Minibinder edits against a FabA/FabZ dehydratase

The binder covers several strands and nearby loops of a beta-hydroxyacyl-(acyl-carrier-protein) dehydratase, FabA/FabZ, from Spirochaetales, and reaches the target's C-terminal tail. This surface mixes hydrophobic side chains with arginine and lysine. All structures and binding effects here are predicted by computation, and none is measured at the bench.

Target sequence: MSQYRTPQELLPHRPPFLFVDGLDEVSPGKVVGHKTFGEDEFFFAGHFPSYPVVPGVILVETMAQCGGAGLVEAGIYPPGVIFFLATVDKVKFRHQVRPGDTVVMTVHDEKLSNRIIRQRGILEVGGKLAVEATWMCIISDGASITAQQGNRKGNRI

Starting binder, 88 residues: ESIDDEALRVAQYIAQYKKKQDAVDYLMEKYGDRVTKKALNRAFDYAKKNFDKKKFYEALIYIASYIFVNDSNDDDDALLNILQYIDQ

Modelled complex:
Amino acid sequence: MSQYRTPQELLPHRPPFLFVDGLDEVSPGKVVGHKTFGEDEFFFAGHFPSYPVVPGVILVETMAQCGGAGLVEAGIYPPGVIFFLATVDKVKFRHQVRPGDTVVMTVHDEKLSNRIIRQRGILEVGGKLAVEATWMCIISDGASITAQQGNRKGNRI
Amino acid sequence: ESIDDEALRVAQYIAQYKKKQDAVDYLMEKYGDRVTKKALNRAFDYAKKNFDKKKFYEALIYIASYIFVNDSNDDDDALLNILQYIDQ
């Protein structure tokens, strides 16, 4: 019985590209969540047929989804806001994540604005550090997308 | 949020300059520890060439937002990349 909303209530992502099963902690500037990668994840058939392992890029996405879910659960952004990854930096992959593994993501908010955010996170498997990264997202909201400001003057700068 | 208010205020202020160089000089004087002159020049040049009047003002807000979200001046490409991304 989680005290937090479900990832589907918090995020626009859906199966097969939803990689957060639930949130475990939401506190100022921090979120913790978890995901179990079942043997039926779409990418295991191709990555790799003889050696199934969660792709490193999926683990980065998993941390970013957790970070976005935490921001929405904290009331900082409304449900349905889209976070577009713009940069991924300082990425290290230290342990493989295999079919059946459960991972725990811990994400910290470094800087937040209405247009650009920066977060840092880790992903652990079996108590071991598997991934760490820092990323920036561009935030797509209705005002930014519909940008209907009527400035008719030419570009001055 | 204070970052958003500051970014909007900076964007509004630099939008009043007629010459790019004056806006760049202002930003370098105030925020040169968070962005390089090269990054700003590339960003303004891209926005002036590729954004219509409405989107150009949005580009200024993104430039200001980046300055307040970023914590170093060691990446000359990130700001231009962000503008190119939103131009899509």

At the start, binder helix 1 meets target Lys111, Ser113 and Asn114. Helix 4 runs along target Arg115 to Arg118 and Met136, and helix 5 lies against target Phe84, Ala86, Ile116 and Ile138. Every edit is made to the binder, and each mutant is built on and compared with the incumbent, the best design so far.

Mutant 1. The edit is tyrosine 17 to arginine, in a loop where the tyrosine grazes target Ile157. The mutant is predicted to match the incumbent in binding and is set aside. The pose shifts and Arg17 finds no steady partner, so the original touch probably contributes little.

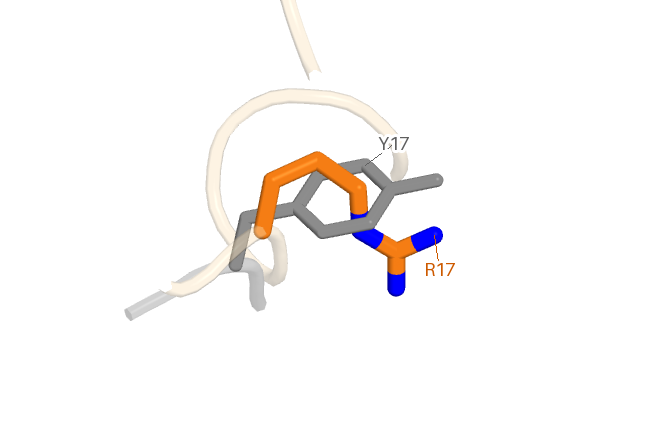
Tyrosine 17 to arginine, with no target residue near enough to draw; in close-ups the old side chain is gray, the new one orange and target residues blue. These views use one predicted model apiece and draw its polar contacts as dashes; some don't hold up in repeat predictions, and the text doesn't count them.

Mutant 2. Two edits fall in helix 4: serine 65 to alanine and phenylalanine 68 to valine. Ser65 brushes target Ser113, Arg115 and Ile116, and Phe68 brushes target Lys111. Carrying both, the binder is expected to attach about as firmly, so neither is kept. Ala65 packs on Ile116 and the Val68 backbone hydrogen-bonds to Lys111, apparently without net benefit.

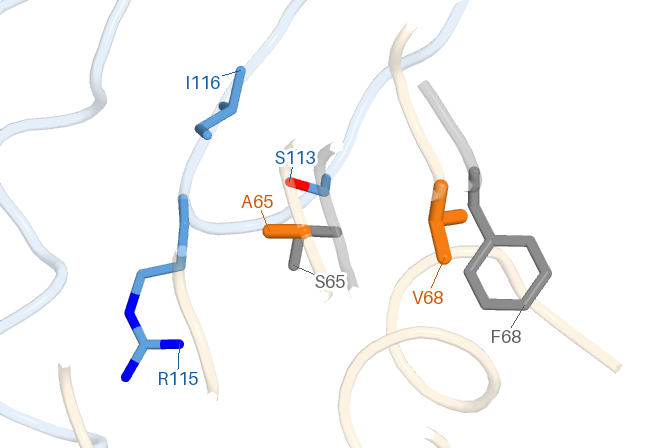
Serine 65 to alanine and phenylalanine 68 to valine, with target Ser113, Arg115 and Ile116.

Mutant 3. The edit is aspartate 4 to alanine, in helix 1. Asp4 rests on target Ser113 and Asn114 and hydrogen-bonds to Asn114, including its backbone. Predicted affinity is lower than the incumbent's, and Asp4 stays. The mutant has no reliable pose. Alanine's side chain cannot hydrogen-bond, so the edit likely removes an anchor on this target loop.

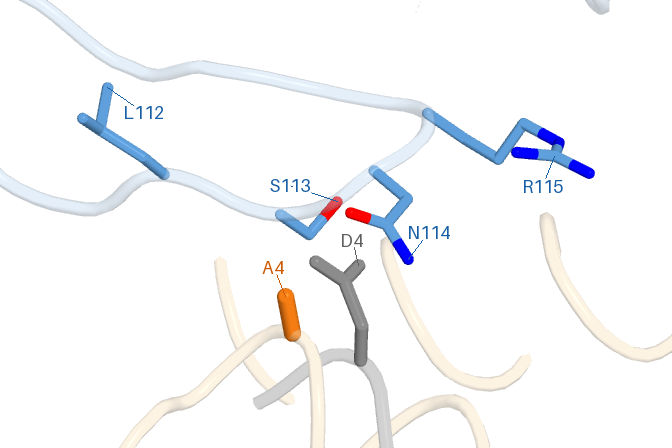
Aspartate 4 to alanine, with target Leu112, Ser113, Asn114 and Arg115.

Mutant 4. The edit is lysine 20 to tryptophan, in helix 2, where the lysine lies against target Ile157. The binder ends up with about the same modelled binding, and the incumbent stands. The pose moves and Trp20 makes no lasting contact, suggesting that this touch on the tail is dispensable.

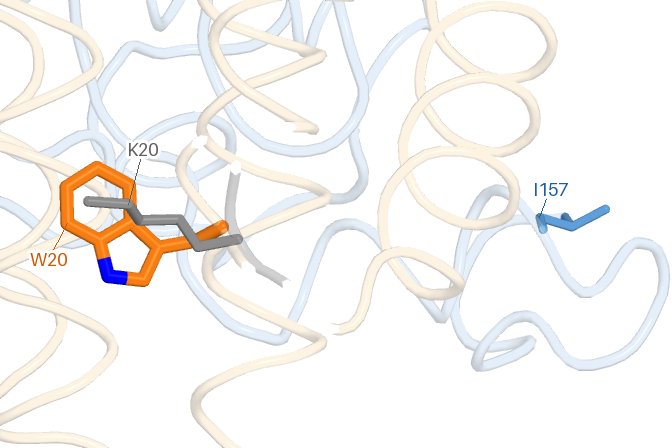
Lysine 20 to tryptophan, with target Ile157.

Mutant 5. The edits are glutamate 58 to glutamine and tyrosine 62 to glutamine, both in helix 4. Glu58 forms a salt bridge with target Arg115, and Tyr62 packs on Arg115 and target Ile116. The computation suggests poorer binding, and both are dropped. No dependable pose emerges. Losing the charge, the aromatic ring or both could be responsible.

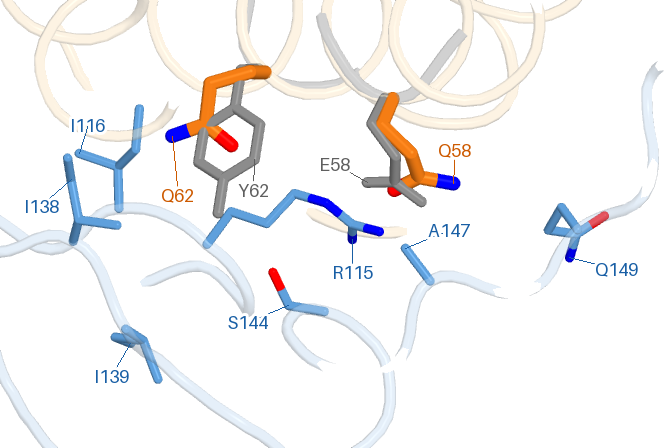
Glutamate 58 to glutamine and tyrosine 62 to glutamine, laid onto the earlier pose, with target Arg115, Ile116 and Ile138.

Mutant 6. The edit is serine 65 to threonine, at the helix 4 position that skims target Ser113, Arg115 and Ile116. It is predicted to make the binder far superior to the incumbent, which it replaces. Thr65 packs on Ile116, the pose shifts, and binder Val69 gains contact with target Met136. Alanine also reached Ile116 in mutant 2, so that contact alone is an incomplete explanation. Threonine's small, branched shape may fill the space better and reseat the helix.

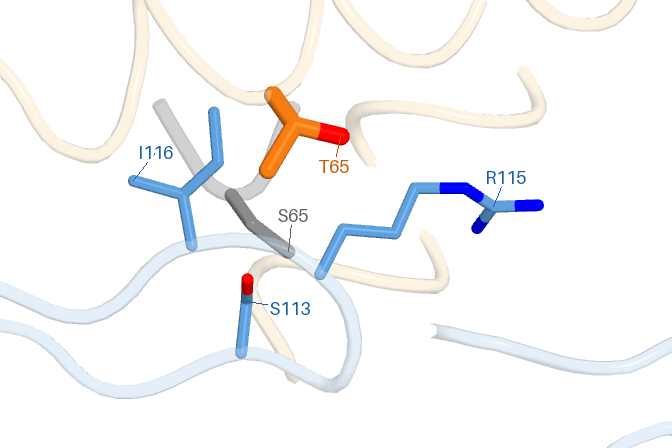
Serine 65 to threonine, with target Ser113, Arg115 and Ile116.

Mutant 7. The edit is lysine 55 to arginine, at a helix 4 position with no steady target contact. This mutant equals the incumbent in predicted binding and is not kept. Arg55 also has no partner. The salt bridge from binder Glu58 to target Arg115 disappears, which suggests it is not essential.

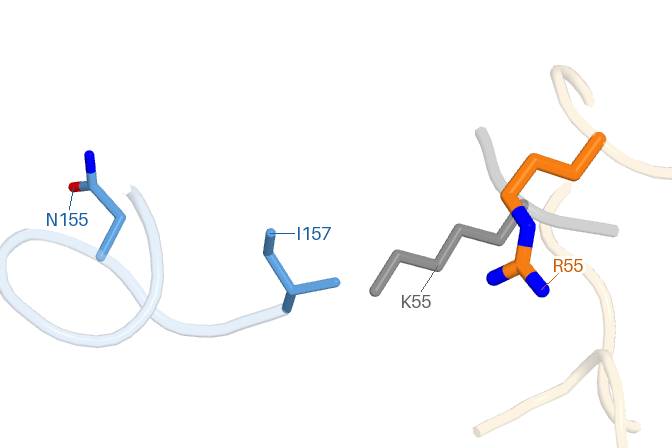
Lysine 55 to arginine, with target Asn155 and Ile157.

Mutant 8. The edit is lysine 48 to glutamine, in helix 3, where the lysine has no regular partner on the target. With it, the binder should attach with equal firmness in the model, and Lys48 stays. Gln48 is likewise unengaged, so the lost charge seems unimportant in this pose.

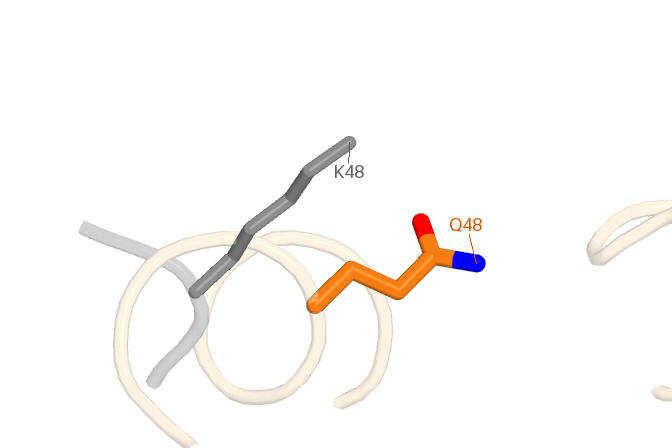
Lysine 48 to glutamine, with no target residue close enough to draw.

Mutant 9. The edit is isoleucine 82 to asparagine, in helix 5. Ile82 packs on target Ile116 and Ile138. Computed affinity is far lower than the incumbent's, and the edit is discarded. Asn82 keeps only Ile138, and binder Asn81 loses its hydrogen bond to the target Ala86 backbone. A polar amide is probably a poor substitute for hydrocarbon between two isoleucines.

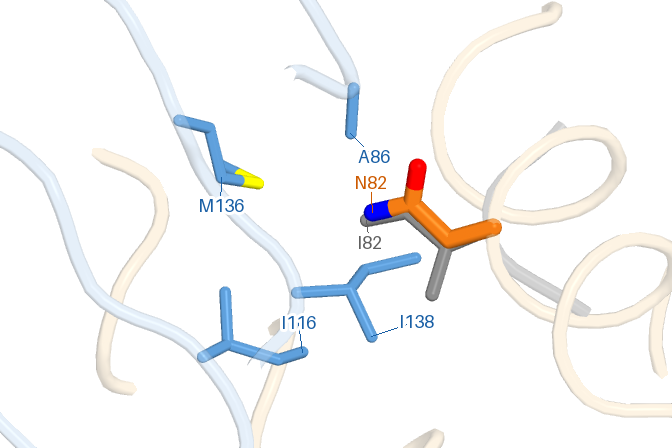
Isoleucine 82 to asparagine, with target Ala86, Ile116, Met136 and Ile138.

Mutant 10. The edit is tyrosine 85 to methionine, in helix 5, where the ring lies on target Phe84 and Ile138. The binder ends up binding better in the prediction and becomes the incumbent. In a shifted pose, Met85 keeps Ile138 and trades Phe84 for target Ala86. A slim, flexible hydrophobic chain may fit against these strands more easily than a rigid ring.

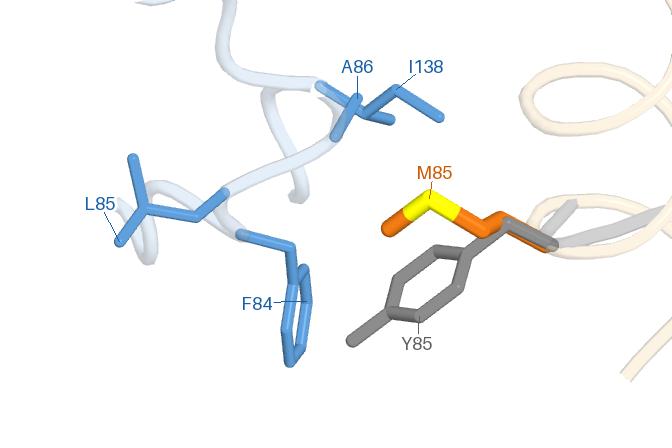
Tyrosine 85 to methionine, with target Phe84, Leu85, Ala86 and Ile138.

Mutant 11. The edits are glutamate 58 to histidine and tyrosine 62 to leucine. Glu58 pairs with target Arg115, while Tyr62 covers Arg115 and target Ile116. Modelling points to poorer binding, and neither is kept. His58 has no steady partner, Leu62 holds only Ile116, and the pose shifts. Binder Ile61 leaves Arg115, binder Asn81 and Met85 leave target Ala86, and binder Asp71 nears the like-charged target Glu110. New packing by binder Val69 on target Arg118 and binder Ile82 on Ala86 apparently does not compensate.

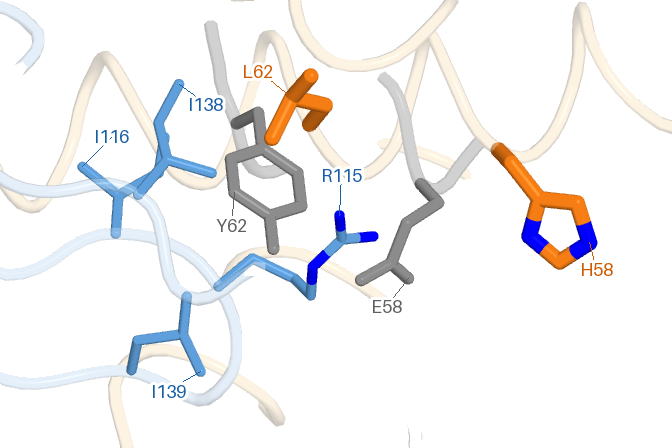
Glutamate 58 to histidine and tyrosine 62 to leucine, with target Arg115, Ile116 and Ile138.

Mutant 12. The edits are glutamate 6 to glutamine in helix 1 and lysine 55 to arginine in helix 4. Neither original residue steadily touches the target. Predicted binding is on par with the incumbent, which stays. The pose shifts, but neither replacement engages the target, which probably explains the indifference.

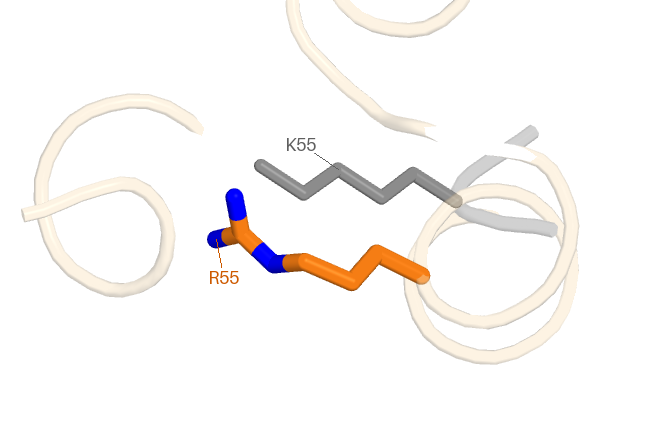
Lysine 55 to arginine, with no target residue within drawing range.

Mutant 13. The edit is lysine 48 to glutamine again, now alongside Met85, with Lys48 still lacking a steady partner. The mutant matches the incumbent in computed binding and is set aside. Despite a change in pose, Gln48 forms no stable contact, as in mutant 8.

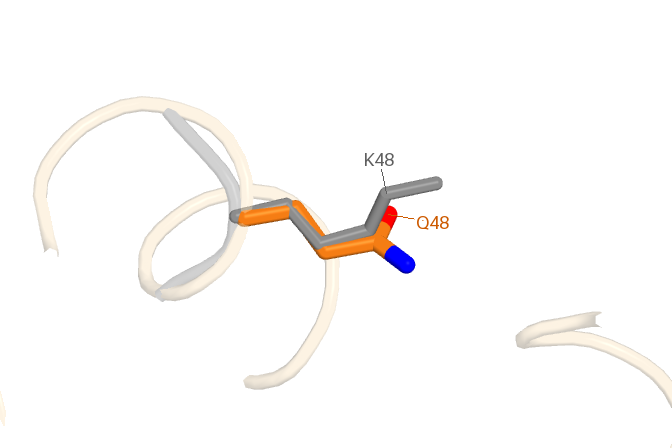
Lysine 48 to glutamine, with the old binder laid onto the new pose and no target residue near enough to draw.

Mutant 14. The edits are isoleucine 61 to glutamate and threonine 65 to histidine, in helix 4. Ile61 packs on target Arg115, and Thr65 on target Ile116. Carrying both, the binder is expected to attach less firmly, and they are dropped. Glu61 adds a salt bridge to Arg115, while His65 hydrogen-bonds to target Ser113 and packs on Ser113, Arg115 and Ile116. As the pose shifts, binder Tyr62 reaches target Ile138, binder Ile86 leaves it, and binder Asp4 loses a hydrogen bond to target Asn114. The bulky histidine may displace the helix, though the two edits cannot be separated.

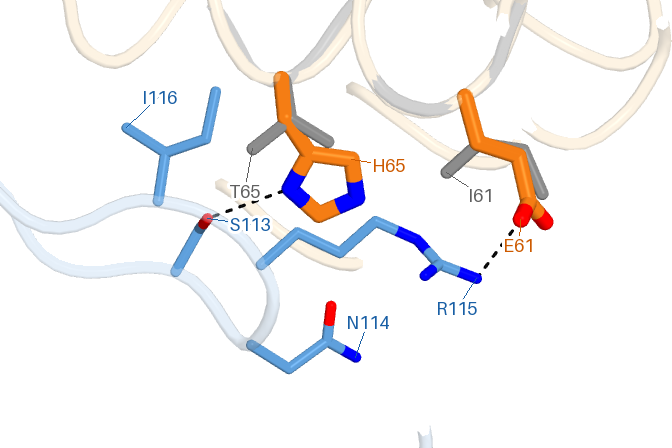
Isoleucine 61 to glutamate and threonine 65 to histidine, with the old binder laid onto the new pose, beside target Ser113, Asn114, Arg115 and Ile116.

Mutant 15. The edit is tyrosine 62 to threonine, replacing the ring that rests on target Arg115 and Ile116. Predicted affinity is lower than the incumbent's, so Tyr62 stays. The pose shifts and Thr62 only grazes those residues. With position 62 now tested alone, and glutamine and leucine both appearing in mutants predicted to be weaker, the broad ring seems needed to cover them.

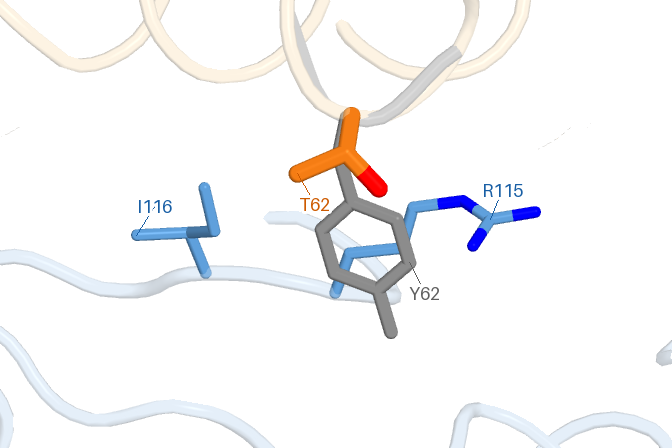
Tyrosine 62 to threonine, with the old binder laid onto the new pose, beside target Arg115 and Ile116.

Mutant 16. The edits are valine 69 to glutamate in helix 4 and methionine 85 to tryptophan in helix 5. Val69 packs on target Lys111, Ile116 and Met136, and its backbone hydrogen-bonds to target Arg118. Met85 lies on target Ala86 and Ile138. The binder ends up binding far worse in the model, and both are discarded. No credible pose is found. A charge against hydrophobic residues, an oversized ring, or both may be the cause.

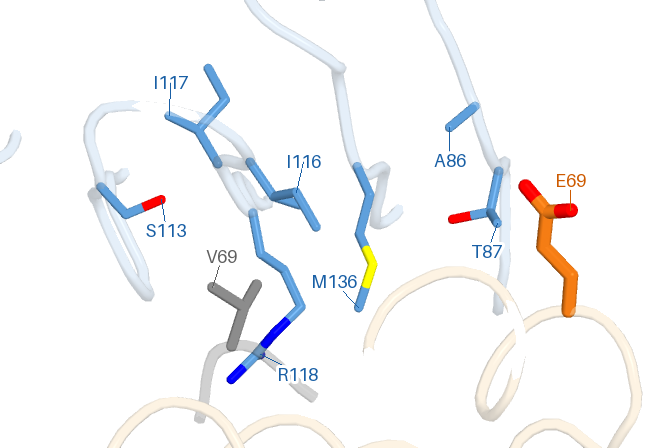
Valine 69 to glutamate, laid onto the earlier pose, with target Ile116, Ile117, Arg118 and Met136.

Mutant 17. The edits are arginine 34 to asparagine, in a loop, and lysine 53 to aspartate, in helix 4. Neither old residue has a steady target contact in the incumbent. The computation suggests better binding, and both are carried forward. Asn34 remains unengaged, while Asp53 forms a salt bridge with target Arg156. The pose shifts, bringing binder Lys48, Phe56 and Tyr57 onto target Ile157, Arg156 and Gly150, respectively. The charge reversal plausibly secures the tail, but neither edit is tested alone, and both make the binder less positive against a basic surface.

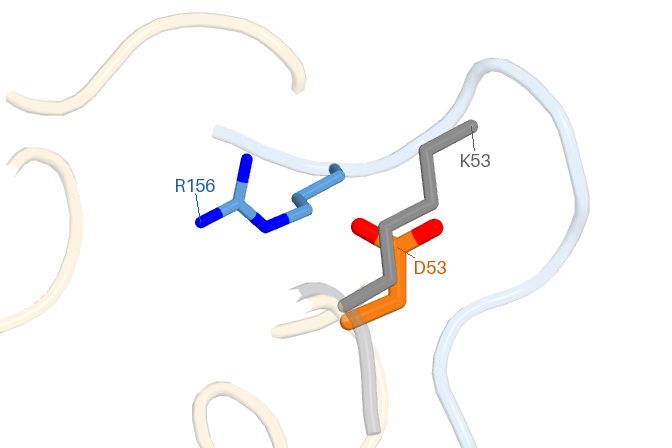
Lysine 53 to aspartate, with the old binder laid onto the new pose, beside target Arg156.

Mutant 18. The edit is isoleucine 61 to leucine, in helix 4, against target Arg115. The modelled binder is on par with the incumbent, which stays. Leu61 keeps Arg115 and adds target Ile145, and binder Asp4 gains a salt bridge to Arg115. These added contacts do not explain the unchanged result, though the two similar side chains seem interchangeable here.

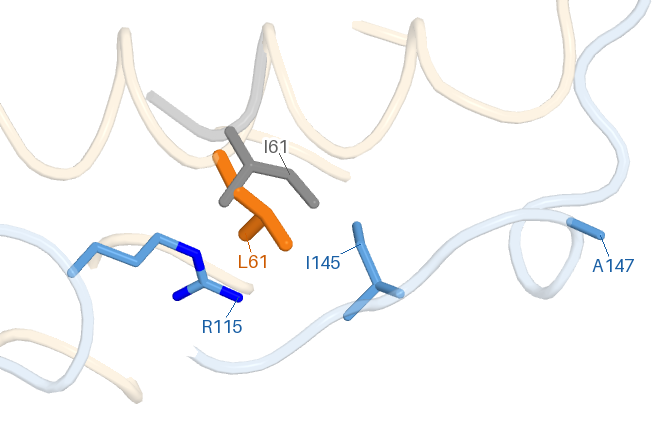
Isoleucine 61 to leucine, with target Arg115, Ile145 and Ala147.

The best design overall is mutant 17, which carries Asn34, Asp53, Thr65 and Met85. It is predicted to bind far better than the starting design, and its modelled interface is confident.

Final binder: ESIDDEALRVAQYIAQYKKKQDAVDYLMEKYGDNVTKKALNRAFDYAKKNFDDKKFYEALIYIATYIFVNDSNDDDDALLNILQMIDQ

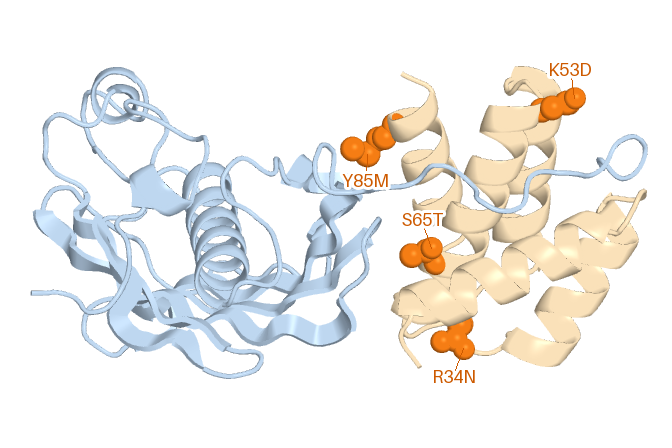
The whole final complex, with the target pale blue, the binder pale orange and side chains that differ from the start as orange spheres.

The predictions favor a close hydrophobic fit over target Ile116, Met136, Ile138 and Ala86. On the binder, that means a broad aromatic ring at 62, a small branched threonine at 65, a hydrophobic residue such as isoleucine at 82 and a flexible methionine at 85. Val69 also sits on this patch, and position 61 accepts isoleucine or leucine against target Arg115.

Around that core, they favor Asp4 hydrogen-bonding to target Asn114 and probably Asp53 pairing with target Arg156. Binder Asp71 pairs with target Arg118 throughout the starting and final models, but is untested. The edits tried at binder positions 6, 17, 20, 48 and 55 make little predicted difference.

The predictions disfavor shrinking Tyr62, making position 82 polar or removing the Asp4 carboxylate. Paired edits also caution against added charge at 61 or 69 and bulky rings at 65 or 85. Extra contacts alone do not ensure better predicted binding, especially when they disturb the existing fit.